# Side-chain changes in a minibinder against a bacterial DinB family protein

The target, a bacterial DinB family protein: MSRAKAGKKRSASSRAKNAARAKDAARVKEAARAQDPVRTEVRALVHGPSYMTFEDVVADFPMQHINTRPPHVPYTPWHLLEHMRIAQRDILDYIQDPNYRLPTWPDDYWPKPDAQADEAMWQKTVADFLRDRAALEKIAATPKVALGSALPYAPQHTLIRELLIASEHNTYHIGEFAILRQVMGTWPARRRS

The starting 63-residue minibinder: MDDIDRMIFEFRLFYSRAAPAGPEPAREMFEGFMDALRDQLDEGRISRREYARIAREFREEYA

Predicted structure:
Amino acid sequence: MSRAKAGKKRSASSRAKNAARAKDAARVKEAARAQDPVRTEVRALVHGPSYMTFEDVVADFPMQHINTRPPHVPYTPWHLLEHMRIAQRDILDYIQDPNYRLPTWPDDYWPKPDAQADEAMWQKTVADFLRDRAALEKIAATPKVALGSALPYAPQHTLIRELLIASEHNTYHIGEFAILRQVMGTWPARRRS
Amino acid sequence: MDDIDRMIFEFRLFYSRAAPAGPEPAREMFEGFMDALRDQLDEGRISRREYARIAREFREEYA
Repeated sequence: MSRAKAGKKRSASSRAKNAARAKDAARVKEAARAQDPVRTEVRALVHGPSYMTFEDVVADFPMQHINTRPPHVPYTPWHLLEHMRIAQRDILDYIQDPNYRLPTWPDDYWPKPDAQADEAMWQKTVADFLRDRAALEKIAATPKVALGSALPYAPQHTLIRELLIASEHNTYHIGEFAILRQVMGTWPARRRS
Repeated sequence: MDDIDRMIFEFRLFYSRAAPAGPEPAREMFEGFMDALRDQLDEGRISRREYARIAREFREEYA
């Protein structure tokens, strides 16, 4: 929302009435920005699908299978989660860093094909993804930063554009990971009921 | 396999970042996609007709 425009010069009584109206208008705009339904929906989309979030899709994943390559795909479960972490971090950096440097695509967006994780690496992938998702959610929820703001590195692009790209990319791979677990038989029994 | 749809999705999401870095990084990313598309053909995951259609569309859009 645009700032209040500078007022014209007027008598002292008119200036006082106009100043009171401007202060009331600013108060209403700040309250509206705090309750902005667009901002609420964008933050929710960044968090993920209400039925199945990142936390839901990775929950109770068996550690003996984190490096198992499912049939007919070129990656392991850890490769896919690490890709999601890398891509989300890249989007966060693109939003915030005026000195952003483009990673080499596709190689810098994935672990090496033969890379394997241990449990600590798996937990770090999950924790780092959740930390960076929370940072994106906080950016989306910050009232003083307009969602239509140009990015520091790429002024032709907007904050809302990148937040929606993060949501789209994460949702795509959450769905992919959910199917992967079905194929591998790695859902807990209670999830199948 | 539906790897080609994922490749297209990923490429389009991230290609827009190449323009601020300059024409050379943009071309490198486009060539990376074309190499990956060729691998799909060579591995039999897409037909020669699909390869030709996608290659033509991407060359027109991104080359």

The site combines a histidine cluster (His83, His169, His173), nonpolar side chains such as Ile91, Trp105 and Ile165, and several acidic residues. From the binder's first helix, Glu10 hydrogen-bonds to the histidines, Leu13 and Phe14 cover nonpolar surface, and Arg17 forms salt bridges with target Asp90 and Glu162. Throughout, residues numbered above 63 are the target's, and the rest are the binder's.

All structures and binding changes here are computed, and none is confirmed by measurement. Each candidate is compared with its parent, the best design so far.

## 1. Phe14→Tyr

Binder Phe14 sits against target Ala87, Ile91, Trp105, Tyr109 and His169. The Tyr variant is predicted to bind more weakly than the parent. It has no reliable placement, but burying a hydroxyl in this largely nonpolar pocket may be costly.

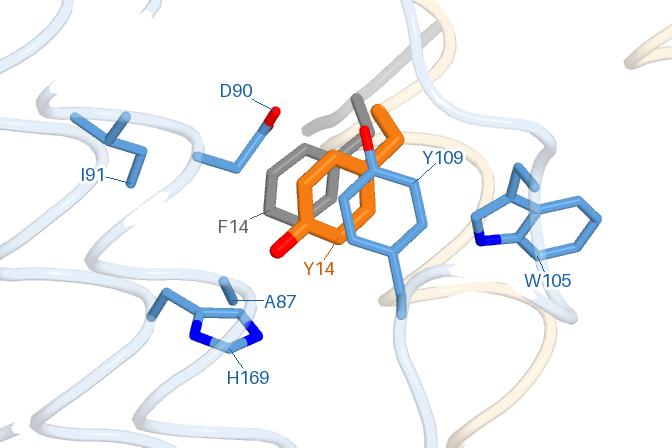
Phe14→Tyr, with the old side chain gray, the new one orange, and target residues including Ile91, Trp105 and Tyr109 blue. Throughout, dashed lines are the polar contacts of just the one model drawn; the description keeps to bonds found in a majority of the models.

## 2. Ala18→Pro

Binder Ala18 only grazes target Leu102. With proline, predicted affinity falls. The bound arrangement is uncertain, though proline lacks a backbone NH and could distort the first helix.

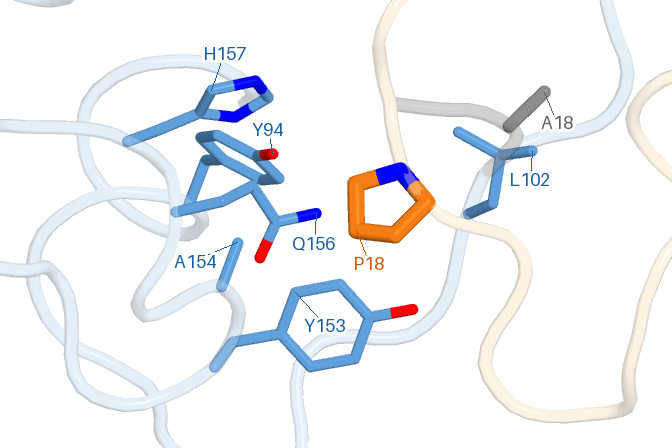
Ala18→Pro laid onto the parent's pose, near target Tyr94, Leu102 and Tyr153.

## 3. Glu10→Arg and Leu13→Met

Glu10 bonds to the three target histidines and touches Trp105, while Leu13 rests on Ile165 and His169. My read on the prediction: probably a loss in affinity. No dependable pose emerges. I suspect arginine suits the histidines poorly, but the methionine could also contribute.

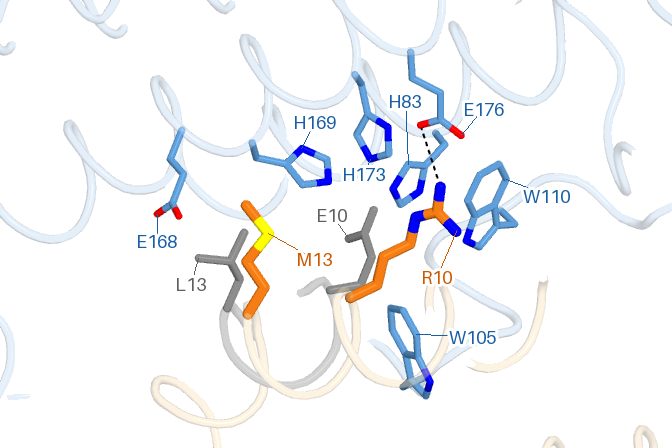
Glu10→Arg and Leu13→Met, with target His83, His169 and His173.

## 4. Asp3→Val and Glu10→Leu

Asp3 brushes target Pro74, and Glu10 holds the histidine cluster. When both changes enter the parent, modelled binding weakens. The new contacts are unresolved. Leucine cannot make glutamate's hydrogen bonds, a plausible cause that this pair doesn't isolate.

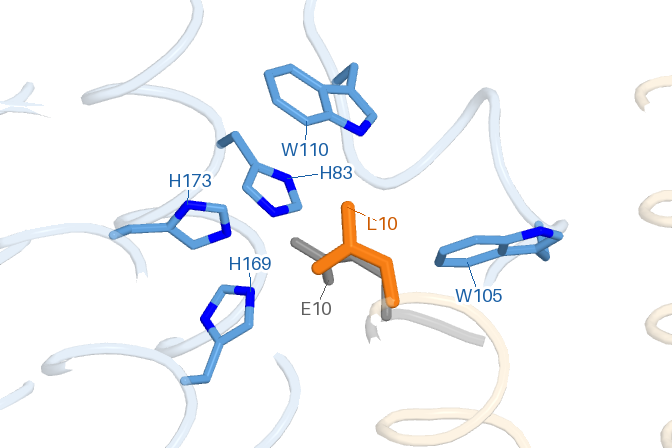
Glu10→Leu among target His83, Trp105, His169 and His173.

## 5. Ser16→Asn and Ala21→Val

Ser16 hydrogen-bonds to target Arg161, and Ala21 just reaches Tyr153. Against the parent, this variant is expected to bind less tightly. It can't be placed with confidence, so crowding by either larger side chain is only a guess.

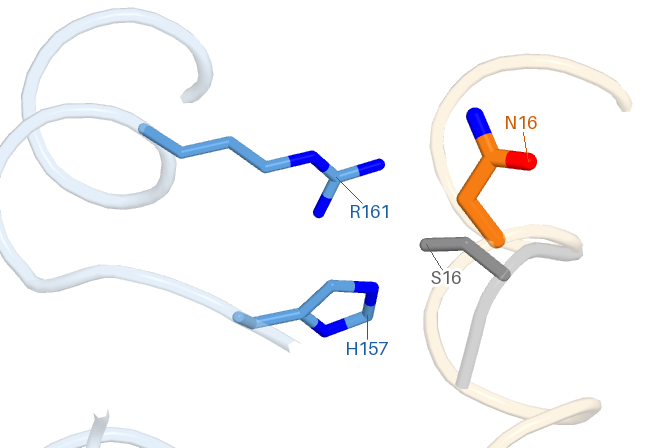
Ser16→Asn beside target His157 and Arg161.

## 6. Phe33→Lys

Phe33, on the binder's second helix, lightly touches target Trp105. For the Lys variant, computed affinity drops. There is no trustworthy pose, but a charge here may disturb nonpolar packing within the binder or beside the tryptophan.

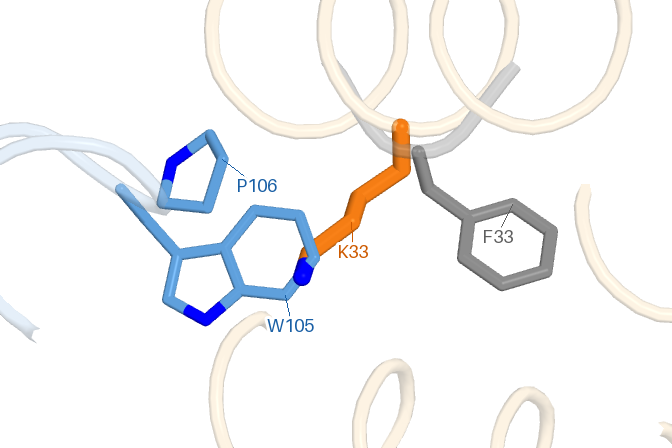
Phe33→Lys laid onto the parent's pose, with target Trp105 and Pro106.

## 7. Ala36→Leu

Ala36, also on the second helix, makes no lasting target contact. Going by the prediction, this is probably a gain in affinity. Leu36 lies against target Trp105 and Pro106, and binder Phe33 now settles onto Trp105 too. The longer side chain seems to close a gap and extend the hydrophobic patch. Leu36 carries forward.

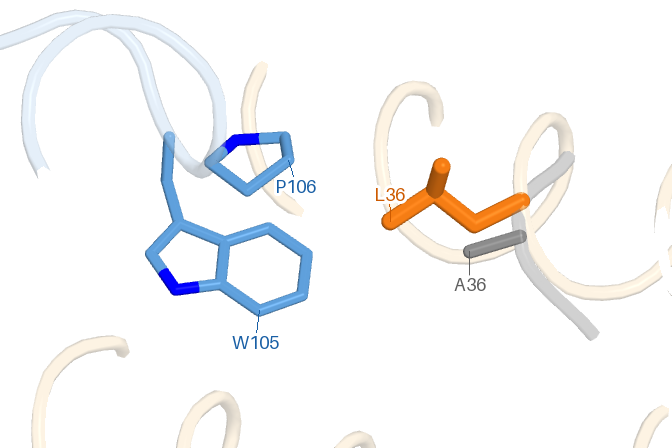
Ala36→Leu with target Trp105 and Pro106.

## 8. Asp3→Glu and Phe30→Leu

In the new parent, neither residue touches the target consistently. With both changes introduced, predicted binding improves. Glu3 reaches target Pro74, while Leu30 stays off the interface. Either glutamate's extra length or altered packing inside the binder could be responsible. Both are kept.

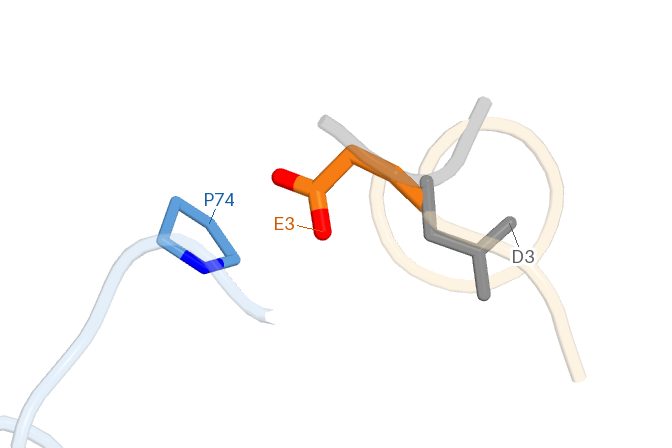
Asp3→Glu beside target Pro74.

## 9. Phe14→Tyr and Phe33→Gln

Phe14 contacts target Ala87, Ile91, Tyr109 and His169, and Phe33 leans on Trp105. This variant is predicted to bind far more weakly than the parent, and its pose is unsettled. Both changes put polar groups into nonpolar contacts, which probably hurts, though their shares can't be separated.

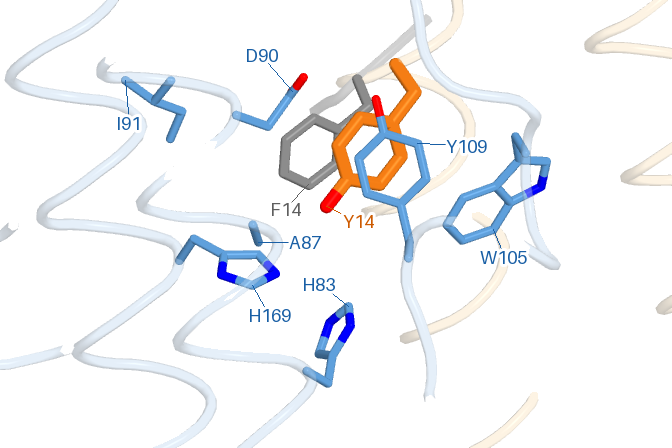
Phe14→Tyr amid target Ala87, Ile91, Tyr109 and His169.

## 10. Met29→Leu

Binder Met29 lies on target Trp105. With leucine, computed affinity falls sharply, and no convincing bound arrangement remains. Both residues are hydrophobic, so shape is the likely issue: flexible, unbranched methionine may fit the indole ring in a way branched leucine cannot.

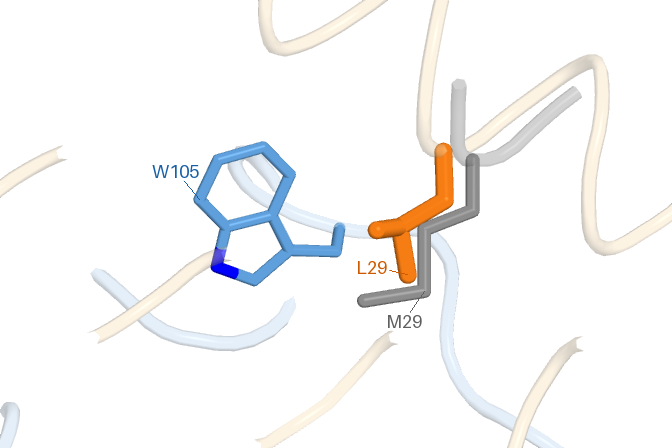
Met29→Leu next to target Trp105.

## 11. Ala18→Val and Gly32→Asp

Ala18 skims target Leu102, as Gly32 does Trp105 and Pro106. I read this prediction as a probable loss in affinity. Val18 presses against Leu102, Asp32 only brushes Thr104 and Trp105, and binder Phe14 loses Ile91. A carboxylate beside the hydrophobic patch may be unwelcome, or valine may shift the first helix.

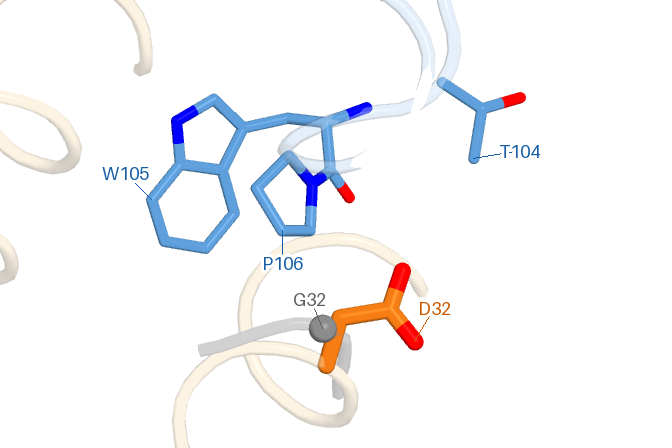
Gly32→Asp with target Thr104, Trp105 and Pro106.

## 12. Met1→Gln

Met1, at the binder's N-terminus, touches target Tyr172. When glutamine replaces it, modelled binding is essentially unchanged. Gln1 finds no persistent partner, suggesting that this terminal contact contributes little. The parent keeps Met1.

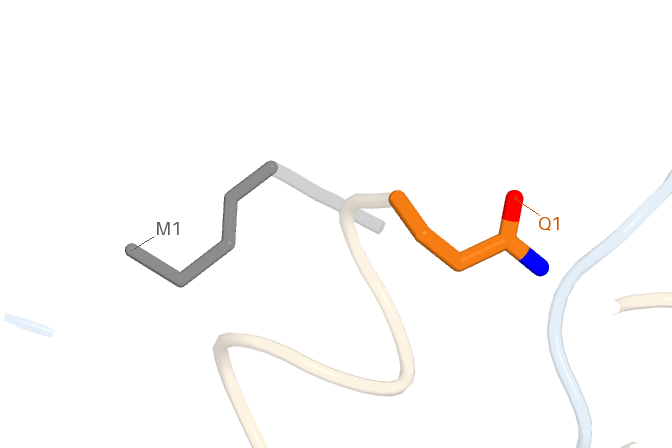
Met1→Gln, with the old binder laid onto the new pose and no target residue close enough to draw.

## 13. Phe14→Val and Ala18→Leu

Phe14 occupies the pocket around target Ile91 and Tyr109, while Ala18 is at the edge of Leu102. The variant is expected to bind much more weakly than the parent. Its geometry is uncertain: valine might leave the pocket underfilled, leucine might crowd its neighbors, or both.

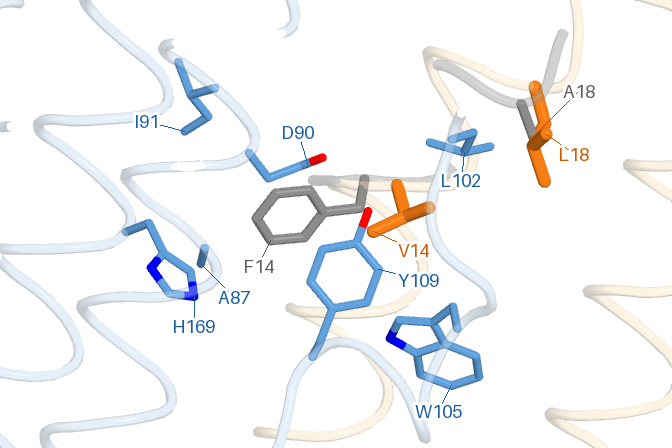
Phe14→Val and Ala18→Leu, with target Ile91, Leu102 and Tyr109.

## 14. Leu13→His and Arg17→Lys

Leu13 covers target Ile165 and His169. Arg17 bridges Asp90 and Glu162 and touches Tyr94 and Leu102. For this pair, predicted affinity declines.

His13 keeps leucine's partners and adds a hydrogen bond to Glu168, but Lys17 retains only Asp90 and Tyr94. Binder Glu10 and Phe14 gain Trp105, while Arg6 loses Tyr172 and Phe14 loses Ile91. Lysine probably spans two acids less well than arginine's broad guanidinium does, although His13 may share the blame.

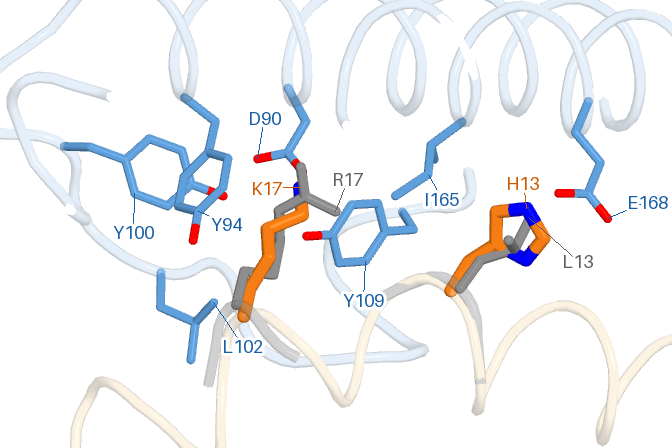
Arg17→Lys and Leu13→His, with target Asp90, Tyr94, Ile165 and Glu168.

## 15. Leu13→Lys

Here Leu13, on target Ile165 and His169, changes alone. My reading of the model: probably a loss in affinity. Lys13 trades those partners for a salt bridge with Glu168. Binder Arg17 also loses Leu102, and Pro20 loses Gln156 and His157. The charge pair apparently doesn't repay the lost packing.

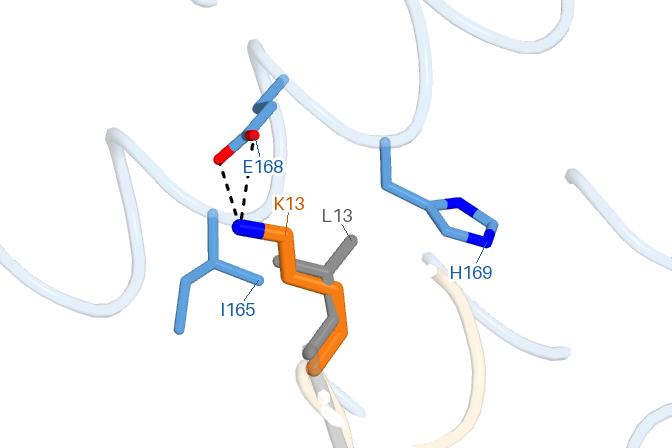
Leu13→Lys near target Ile165, Glu168 and His169.

## 16. Pro20→Ala

Binder Pro20 rests against the target loop carrying Ala154, Gln156 and His157. With alanine in its place, predicted binding improves. Ala20 touches Gln156 and makes a backbone hydrogen bond to it. Binder Leu13 gains Glu168 and Arg17 swaps Leu102 for Ile91, while Arg6 loses Tyr75 and Phe14 loses Ala87. Removing the ring may free the backbone to meet the loop better. Ala20 is kept.

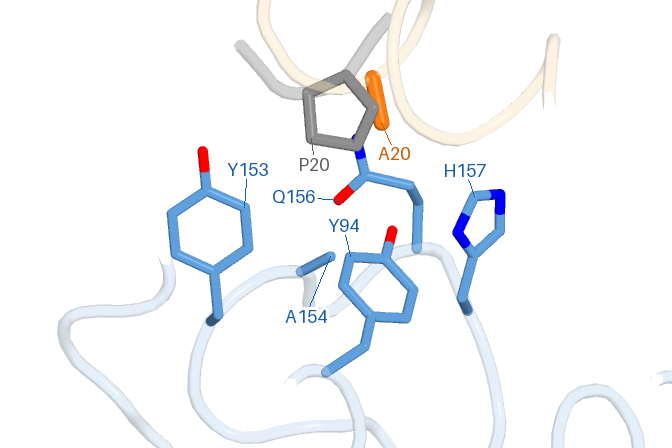
Pro20→Ala beside target Ala154, Gln156 and His157.

## 17. Ser16→Gly and Gly32→Ala

Ser16 hydrogen-bonds to target Arg161, and Gly32 hardly reaches Trp105 and Pro106. This variant is predicted to bind tighter than the parent.

Gly16 gives up that bond, while Ala32 sits on Trp105. Binder Arg17 and Ala18 gain Leu102, although Arg17 leaves Ile91 and nears the like-charged Arg161. Leu13 no longer lies against Glu168, nor Ala20 against Gln156. The added methyl may fill out the tryptophan patch, or glycine may let the first helix resettle. Both changes are kept, with neither isolated as the cause.

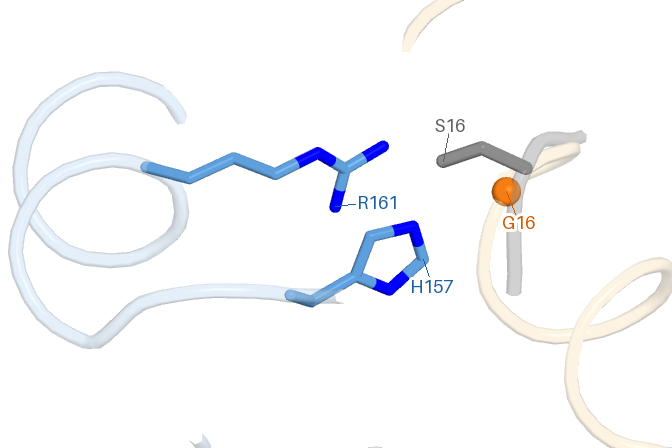
Ser16→Gly with target His157 and Arg161.

## What the predictions favor

The best design combines Asp3→Glu, Ser16→Gly, Pro20→Ala, Phe30→Leu, Gly32→Ala and Ala36→Leu. It has a confidently modelled interface and is predicted to bind far better than the start.

Its sequence: MDEIDRMIFEFRLFYGRAAAAGPEPAREMLEAFMDLLRDQLDEGRISRREYARIAREFREEYA

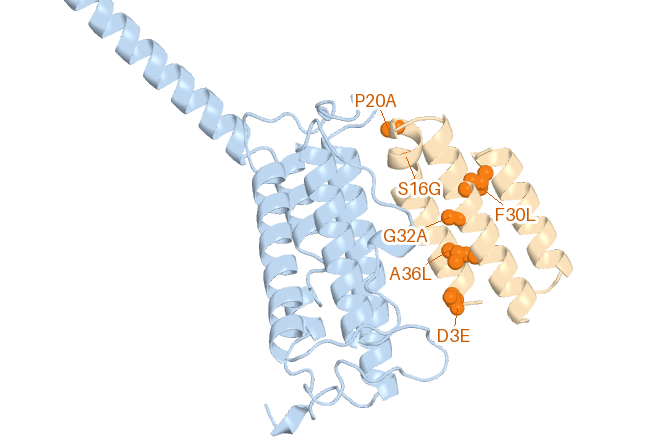
The whole final complex, target pale blue and binder pale orange, with side chains that differ from the start as orange spheres.

On the binder's first helix, the predictions favor a carboxylate at position 10 for the target histidines, leucine at 13 for Ile165, phenylalanine at 14 for the Ile91 pocket, and arginine at 17 for Asp90 and Glu162. Alanine suits positions 18 and 20. Arg6 and Phe9 both contact target Tyr172, but no candidate tests them.

On the second helix, they favor a nonpolar face around target Trp105, built from Met29, Ala32, Phe33 and Leu36.

They disfavor lysine at 13 or 33, a hydroxyl on Phe14, proline at 18, and even the conservative leucine at 29. At this site, a new polar contact looks like a poor trade if it costs well-fitted hydrophobic packing.